# Nanobody variants against endoribonuclease GhoS

The target is endoribonuclease GhoS from Gammaproteobacteria.

Target sequence: MSSGEIARYVVTVKVHEDSLTELNEINNHLTRGGFLLTMTDGDGDGNLHELGTHTYGLVSTLSEDEVKALATGLVESATGKEPQVEVTSWENWQKQQQ

Starting nanobody (both chains numbered sequentially): EVQLLESGGGEVQPGGSLRLSCAASGFISNIVLKSWYRQAPGKQREWVSTIYRLGGTRYAESVKGRFTISRDNAKNTLYLQMSSLRAEDTAVYYCATQSMEEDDDGTYIERYWGQGTLVTVKP

Structure prediction before any mutation:
Amino acid sequence: MSSGEIARYVVTVKVHEDSLTELNEINNHLTRGGFLLTMTDGDGDGNLHELGTHTYGLVSTLSEDEVKALATGLVESATGKEPQVEVTSWENWQKQQQ
Amino acid sequence: EVQLLESGGGEVQPGGSLRLSCAASGFISNIVLKSWYRQAPGKQREWVSTIYRLGGTRYAESVKGRFTISRDNAKNTLYLQMSSLRAEDTAVYYCATQSMEEDDDGTYIERYWGQGTLVTVKP
């Protein structure tokens, strides 16, 4: 059995006093970097979930530290501002949504 | 064509220091971040450190306080100053660059990797 080392992450981004225009730029830069605006349930039912504003998914072999670095760099590129970035597993994110 | 060439690896005693360099050739615009990675024998490649376009830095916990990432933009060169080296720092070290590129169709991400340089810290 192989895990493939693929992990599912949810990334939350906070940028001080960002505008709607800056949010659009963040979305553009993150999606071009492979981040997702939706995630599916990974337990076999396949439901598509919108993640909400400032929240993104990533399916990747990258580690949590790498995901945080990539997201930080892309948001800095989009806004010229240093973001606060939090990364959690998809599984932990789902538990917190109750 | 963009190429990344690492150098500065070698054999060192525990507690010693090394400085790794990563020279970029070719044109790279809109660099988002530059990073160092390492891969020890029999292990997965792990992230070590990142420097962002605006100069912010991040480090893996295992190297914080011992390694310093820096750059010289005039020479297109990324550095990793390693000090207080330990046997567990033995690995092939890779540099990586990610840039936001633009063409007639819009903006996209390019990723570049070096071939690696070996660091061996004697037991």

All structures and outcomes here come from computation, not from experiment.

## Round 1: Gly106Arg

Q: Is the binder mutation Gly106Arg neutral as far as binding goes?

A: Yes, it is predicted to be neutral. Neither glycine nor arginine keeps a steady contact with the target from this CDR3 position. The starting design remains the incumbent, the best so far and the basis for the next mutation.

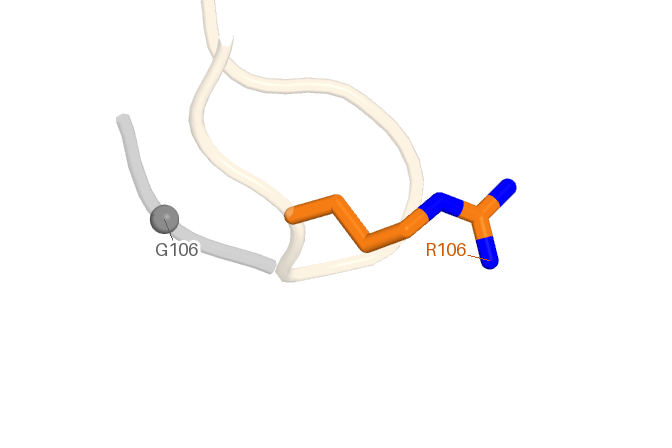
Gly106Arg, with the old binder laid onto the new pose: the old residue is gray, the new one orange, and target residues, blue when drawn, are too distant to appear. Each close-up shows one of several predicted models, with close polar atoms joined by dashes; only those that persist from model to model count as bonds in the text.

## Round 2: Thr107Gly

Q: What would you expect if Thr107Gly were applied to the binder?

A: Expect stronger binding, probably. In CDR3, threonine rests against target Arg32, whereas glycine only grazes it, and binder Ile109 gains contact with target Leu70. Glycine's flexibility may let the loop settle closer to that hydrophobic residue. This variant becomes the incumbent.

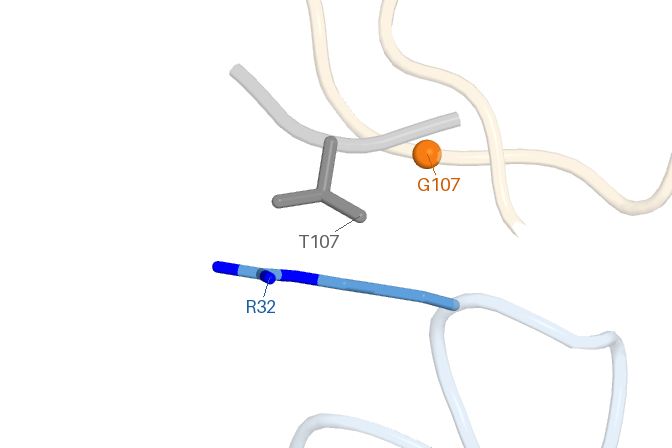
Thr107Gly beside target Arg32, with the old binder laid onto the new pose.

## Round 3: Tyr52Asn

Q: Would Tyr52Asn make the binder better?

A: Probably not; it looks far worse in the prediction and is dropped. This CDR2 tyrosine lies against Ala69, Thr72 and Gly73 on a target helix, whose small side chains leave room for a ring. Asparagine probably cannot cover that patch, though the variant's pose is too uncertain to interpret.

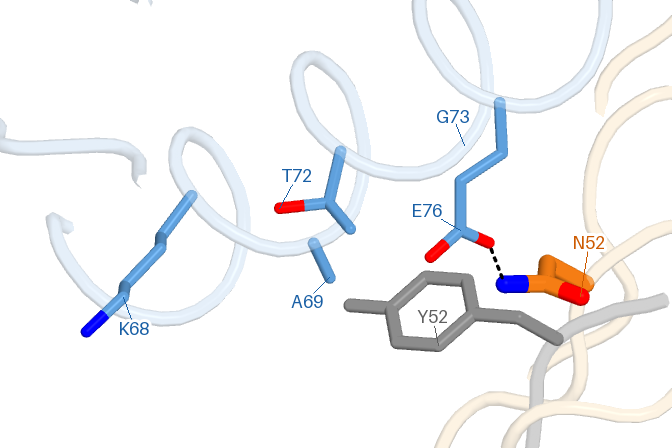
Tyr52Asn with target Lys68, Ala69, Thr72, Gly73 and Glu76.

## Round 4: Ile109Thr

Q: Suppose Ile109Thr were present. Would the nanobody become a poorer binder?

A: No, it is predicted to be about as good as before. In CDR3, isoleucine sits against target Gly33 and Leu70, while the smaller, more polar threonine only brushes these, Arg32 and Leu74. The looser fit has no evident cost, but the incumbent stays.

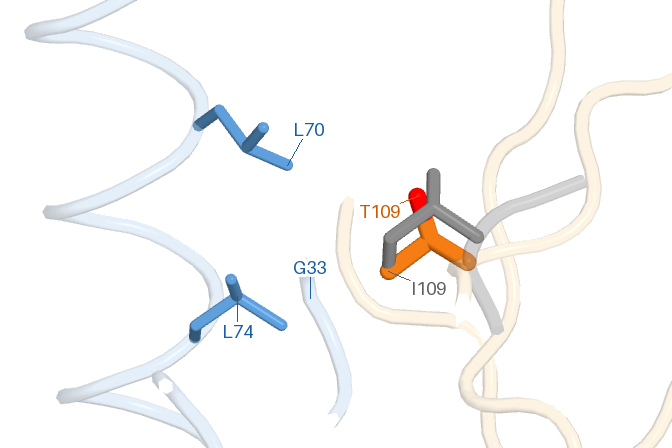
Ile109Thr with target Gly33, Leu70 and Leu74.

## Round 5: Tyr52Lys

Q: Does Tyr52Lys leave binding unchanged?

A: No, predicted binding drops sharply, and no reliable pose emerges. Lysine is long but narrow and charged, so it plausibly makes a poor substitute for a flat ring over target Ala69, Thr72 and Gly73. The binder keeps Tyr52.

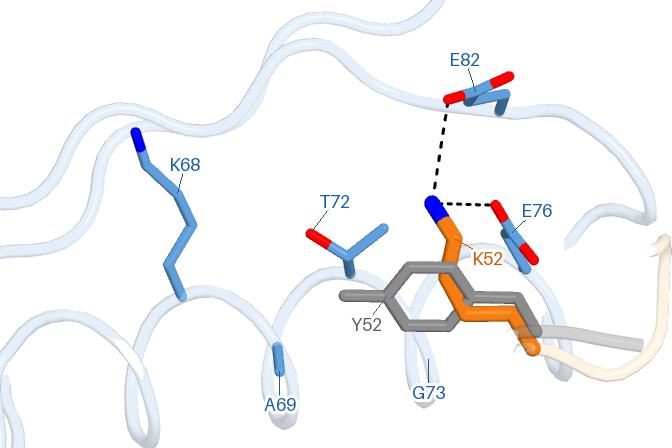
Tyr52Lys with target Lys68, Ala69, Thr72, Gly73, Glu76 and Glu82.

## Round 6: Ile109Leu

Q: Is Ile109Leu a neutral change?

A: No, it is predicted to be beneficial. Leucine keeps isoleucine's contacts with target Gly33 and Leu70, and binder Gln98 now meets Leu70 too. The two side chains are the same size, so the gain may come from leucine's different branching fitting this patch better. The mutation joins Thr107Gly in the incumbent.

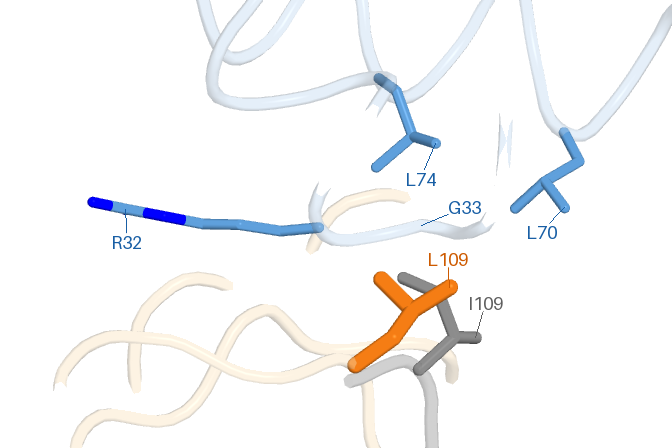
Ile109Leu with target Arg32, Gly33, Leu70 and Leu74.

## Round 7: Leu54Phe

Q: What would you expect from Leu54Phe?

A: Expect weaker binding, most likely. Phenylalanine touches target Glu76 and Gly80 as leucine does, but CDR2 positions 53 and 54 both lose their backbone hydrogen bonds to Glu76. The bulkier ring may push the loop out of alignment. The incumbent stands.

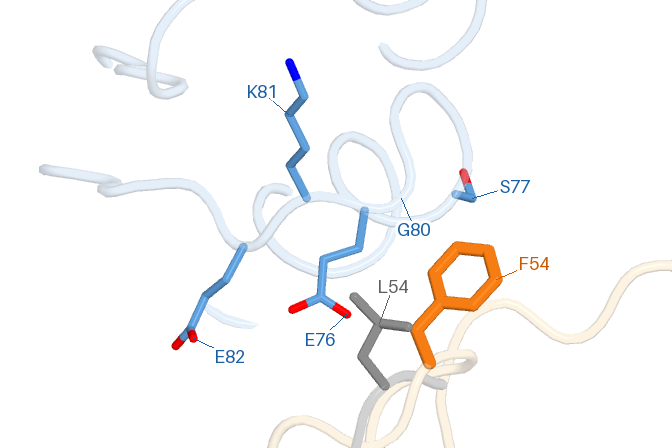
Leu54Phe with target Glu76, Ser77, Gly80, Lys81 and Glu82.

## Round 8: Arg58Ser

Q: Would Arg58Ser make the binder better?

A: Probably, yes: predicted binding improves. This CDR2 arginine forms a salt bridge with target Asp65 in the starting design, but in the incumbent it only presses against target Lys68, another positive charge. Serine makes no lasting contact, so the benefit likely comes from removing repulsion. Ser58 is carried forward.

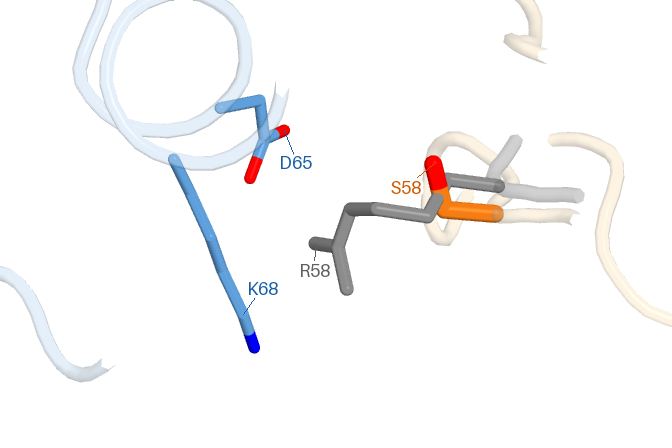
Arg58Ser with target Asp65 and Lys68.

## Round 9: Leu54Gln

Q: Suppose Leu54Gln were present. Would the nanobody become a poorer binder?

A: Yes, a poorer one, according to the prediction. Glutamine keeps the backbone hydrogen bond and packing with target Glu76 but loses leucine's contact with target Lys81, and binder Thr50 parts from target Ala69. The hydrogen bond alone seems insufficient, and leucine's compact, nonpolar shape may matter too. Leucine stays.

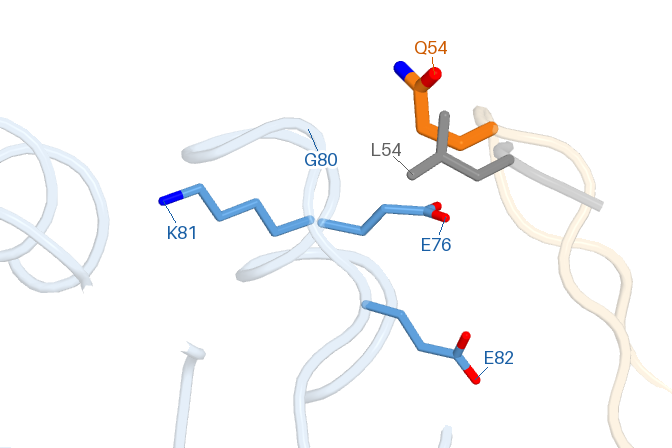
Leu54Gln with target Glu76, Gly80, Lys81 and Glu82.

## Round 10: Tyr52Arg

Q: Does Tyr52Arg leave binding unchanged?

A: Yes, predicted binding is about unchanged. Arginine gives up target Ala69 and Gly73, keeps Thr72, and forms salt bridges with Glu76 and Glu82. Binder Arg53 and Leu54 lose their backbone hydrogen bonds to Glu76, while binder Leu33 replaces Gln98 against target Leu70.

The charge pairs may offset the losses. Since lysine fares so poorly, arginine's reach and flat tip probably count as well as its charge. The incumbent keeps tyrosine.

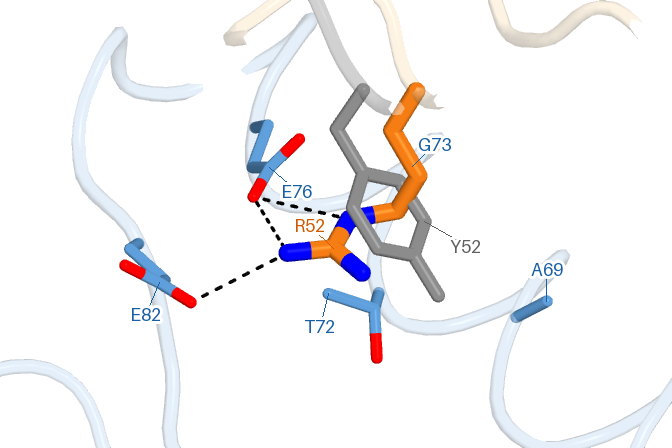
Tyr52Arg with target Ala69, Thr72, Gly73, Glu76 and Glu82.

## Round 11: Arg53Ser

Q: Is Arg53Ser neutral as far as binding goes?

A: Yes, its computed effect is neutral. This CDR2 arginine bonds to target Glu76 through its backbone, while serine makes only glancing contact there. Neither the positive charge nor that particular bond appears essential. The incumbent is unchanged.

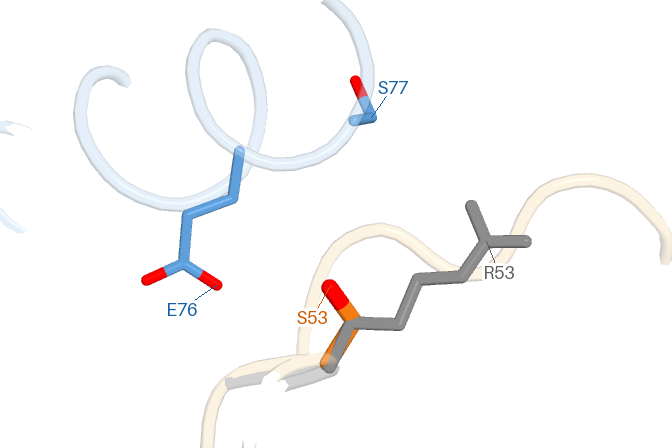
Arg53Ser with target Glu76 and Ser77.

## Round 12: Tyr52Asn

Q: What would you expect if Tyr52Asn were applied now, with Leu109 and Ser58 in the binder?

A: Expect much weaker binding. Asparagine hydrogen-bonds to target Glu82 but gives up tyrosine's hold on Ala69, Thr72 and Gly73. Binder Val32 also leaves Gly73, and the CDR2 backbone bonds to target Glu76 vanish. New contacts from binder Leu33, Trp47 and Arg53 apparently cannot compensate, and the mutation is again dropped.

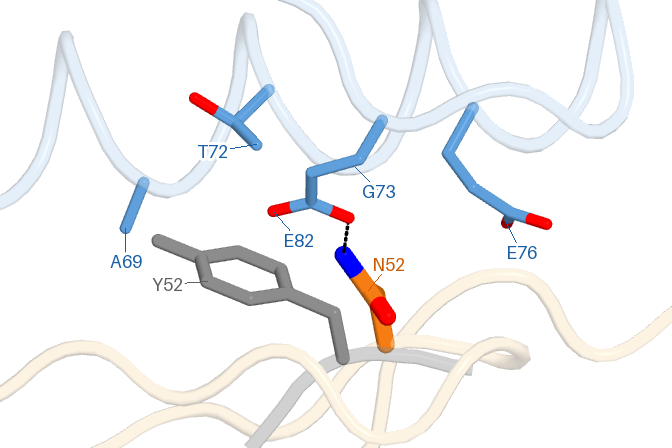
Tyr52Asn with target Ala69, Thr72, Gly73, Glu76 and Glu82.

## Round 13: Tyr108Glu

Q: Would Tyr108Glu make the binder better?

A: Probably not; predicted binding looks unchanged. Both residues merely skim target Arg32 from CDR3, and glutamate forms no salt bridge despite its opposite charge. Binder Met100 gains contact with target His29 without evident benefit, so the incumbent holds.

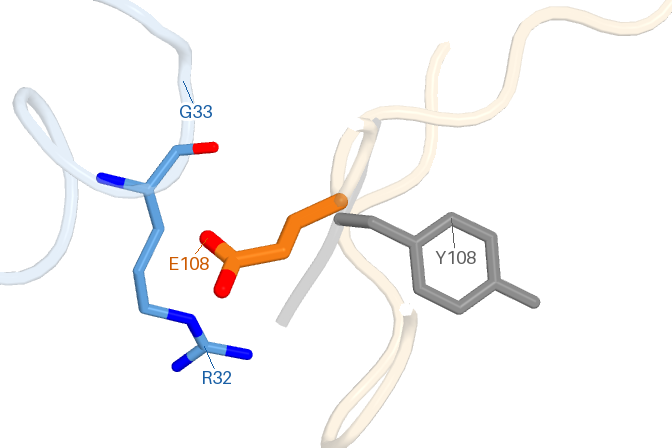
Tyr108Glu with target Arg32 and Gly33.

## Round 14: Leu54Tyr

Q: Suppose Leu54Tyr were present. Would the nanobody become a poorer binder?

A: Yes, it is modelled as a poorer one. Tyrosine trades target Lys81 for packing and a hydrogen bond with Glu82, and binder Glu102 gains a salt bridge with target Arg32. As with phenylalanine, however, the ring still touches target Glu76 while the backbone bonds to it are lost, again suggesting too much bulk. Leucine is retained.

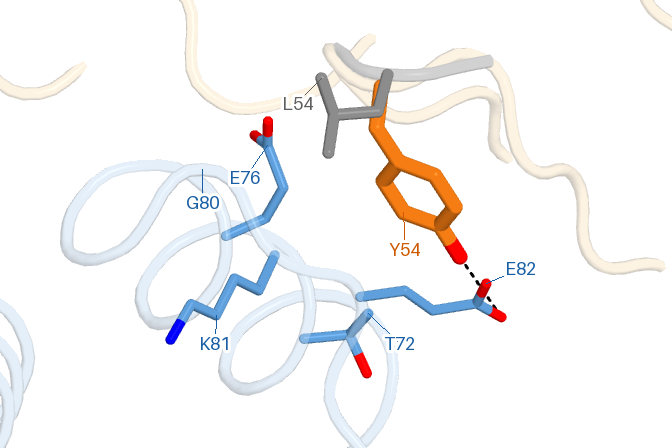
Leu54Tyr with target Thr72, Glu76, Gly80, Lys81 and Glu82.

## Round 15: Gly106Asp

Q: Does Gly106Asp leave binding unchanged?

A: Yes, computed binding is about the same. Glycine lightly touches target Arg32 in the incumbent, and aspartate finds no steady partner. Binder Met100 again meets target His29 to no clear effect. The mutation is not kept.

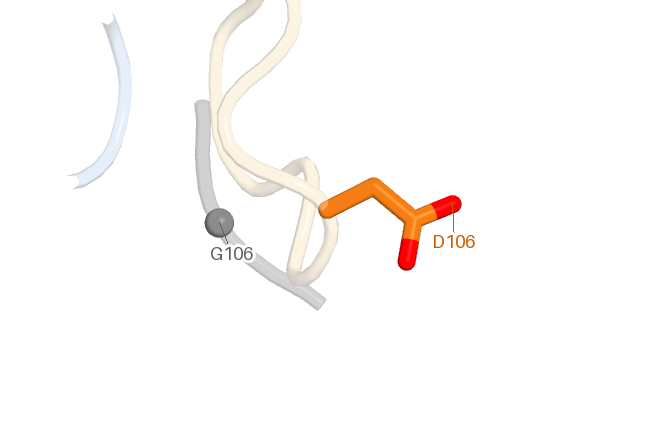
Gly106Asp, with the old binder laid onto the new pose and no target residue near enough to draw.

## Round 16: Arg53Tyr

Q: Is Arg53Tyr a neutral change?

A: No, it is predicted to be strongly detrimental. The backbone hydrogen bond to target Glu76 survives, so the contacts do not explain the drop. Because serine is tolerated here, lost charge alone is an unlikely cause. The incumbent stays.

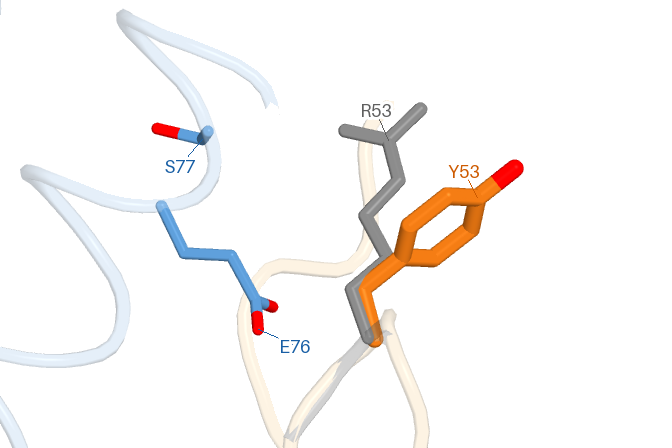
Arg53Tyr with target Glu76 and Ser77.

## The best design

The last incumbent carries Arg58Ser, Thr107Gly and Ile109Leu. It ranks far above the start, and its interface is predicted with moderate confidence.

Final sequence: EVQLLESGGGEVQPGGSLRLSCAASGFISNIVLKSWYRQAPGKQREWVSTIYRLGGTSYAESVKGRFTISRDNAKNTLYLQMSSLRAEDTAVYYCATQSMEEDDDGGYLERYWGQGTLVTVKP

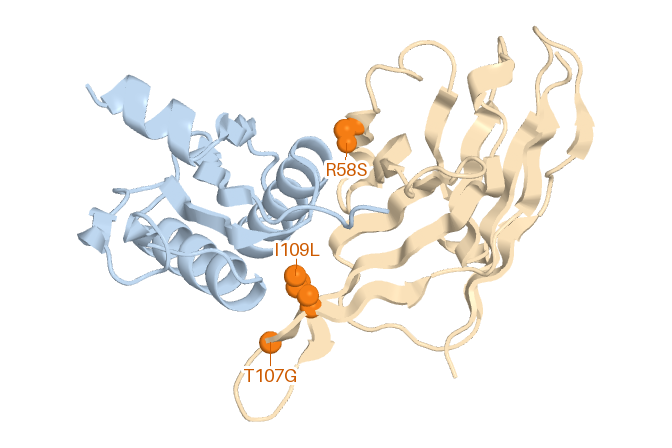
The whole final complex, with the target pale blue, the binder pale orange and the mutated positions 58, 107 and 109 as orange spheres.

## What GhoS wants from a binder

The predictions favor covering the target helix from Asp65 to Glu76. Binder framework residues Tyr37 and Trp47 meet its acidic beginning, and CDR1 Val32 lies against target Gly73 and Leu74, though no round tests these positions.

In CDR2, they favor tyrosine at 52 over target Ala69, Thr72 and Gly73, with arginine a comparable alternative that uses salt bridges. Leucine does best at 54, combining nonpolar packing with a backbone bond to target Glu76. At 58, small, uncharged serine beats a positive charge beside target Lys68.

In CDR3, they favor flexible glycine at 107 and hydrophobic leucine at 109, the latter against target Gly33 and Leu70. The charges tried at 106 and 108 bring no gain.

The substitutions the predictions warn against are asparagine or lysine at 52, tyrosine at 53, and phenylalanine, tyrosine or glutamine at 54.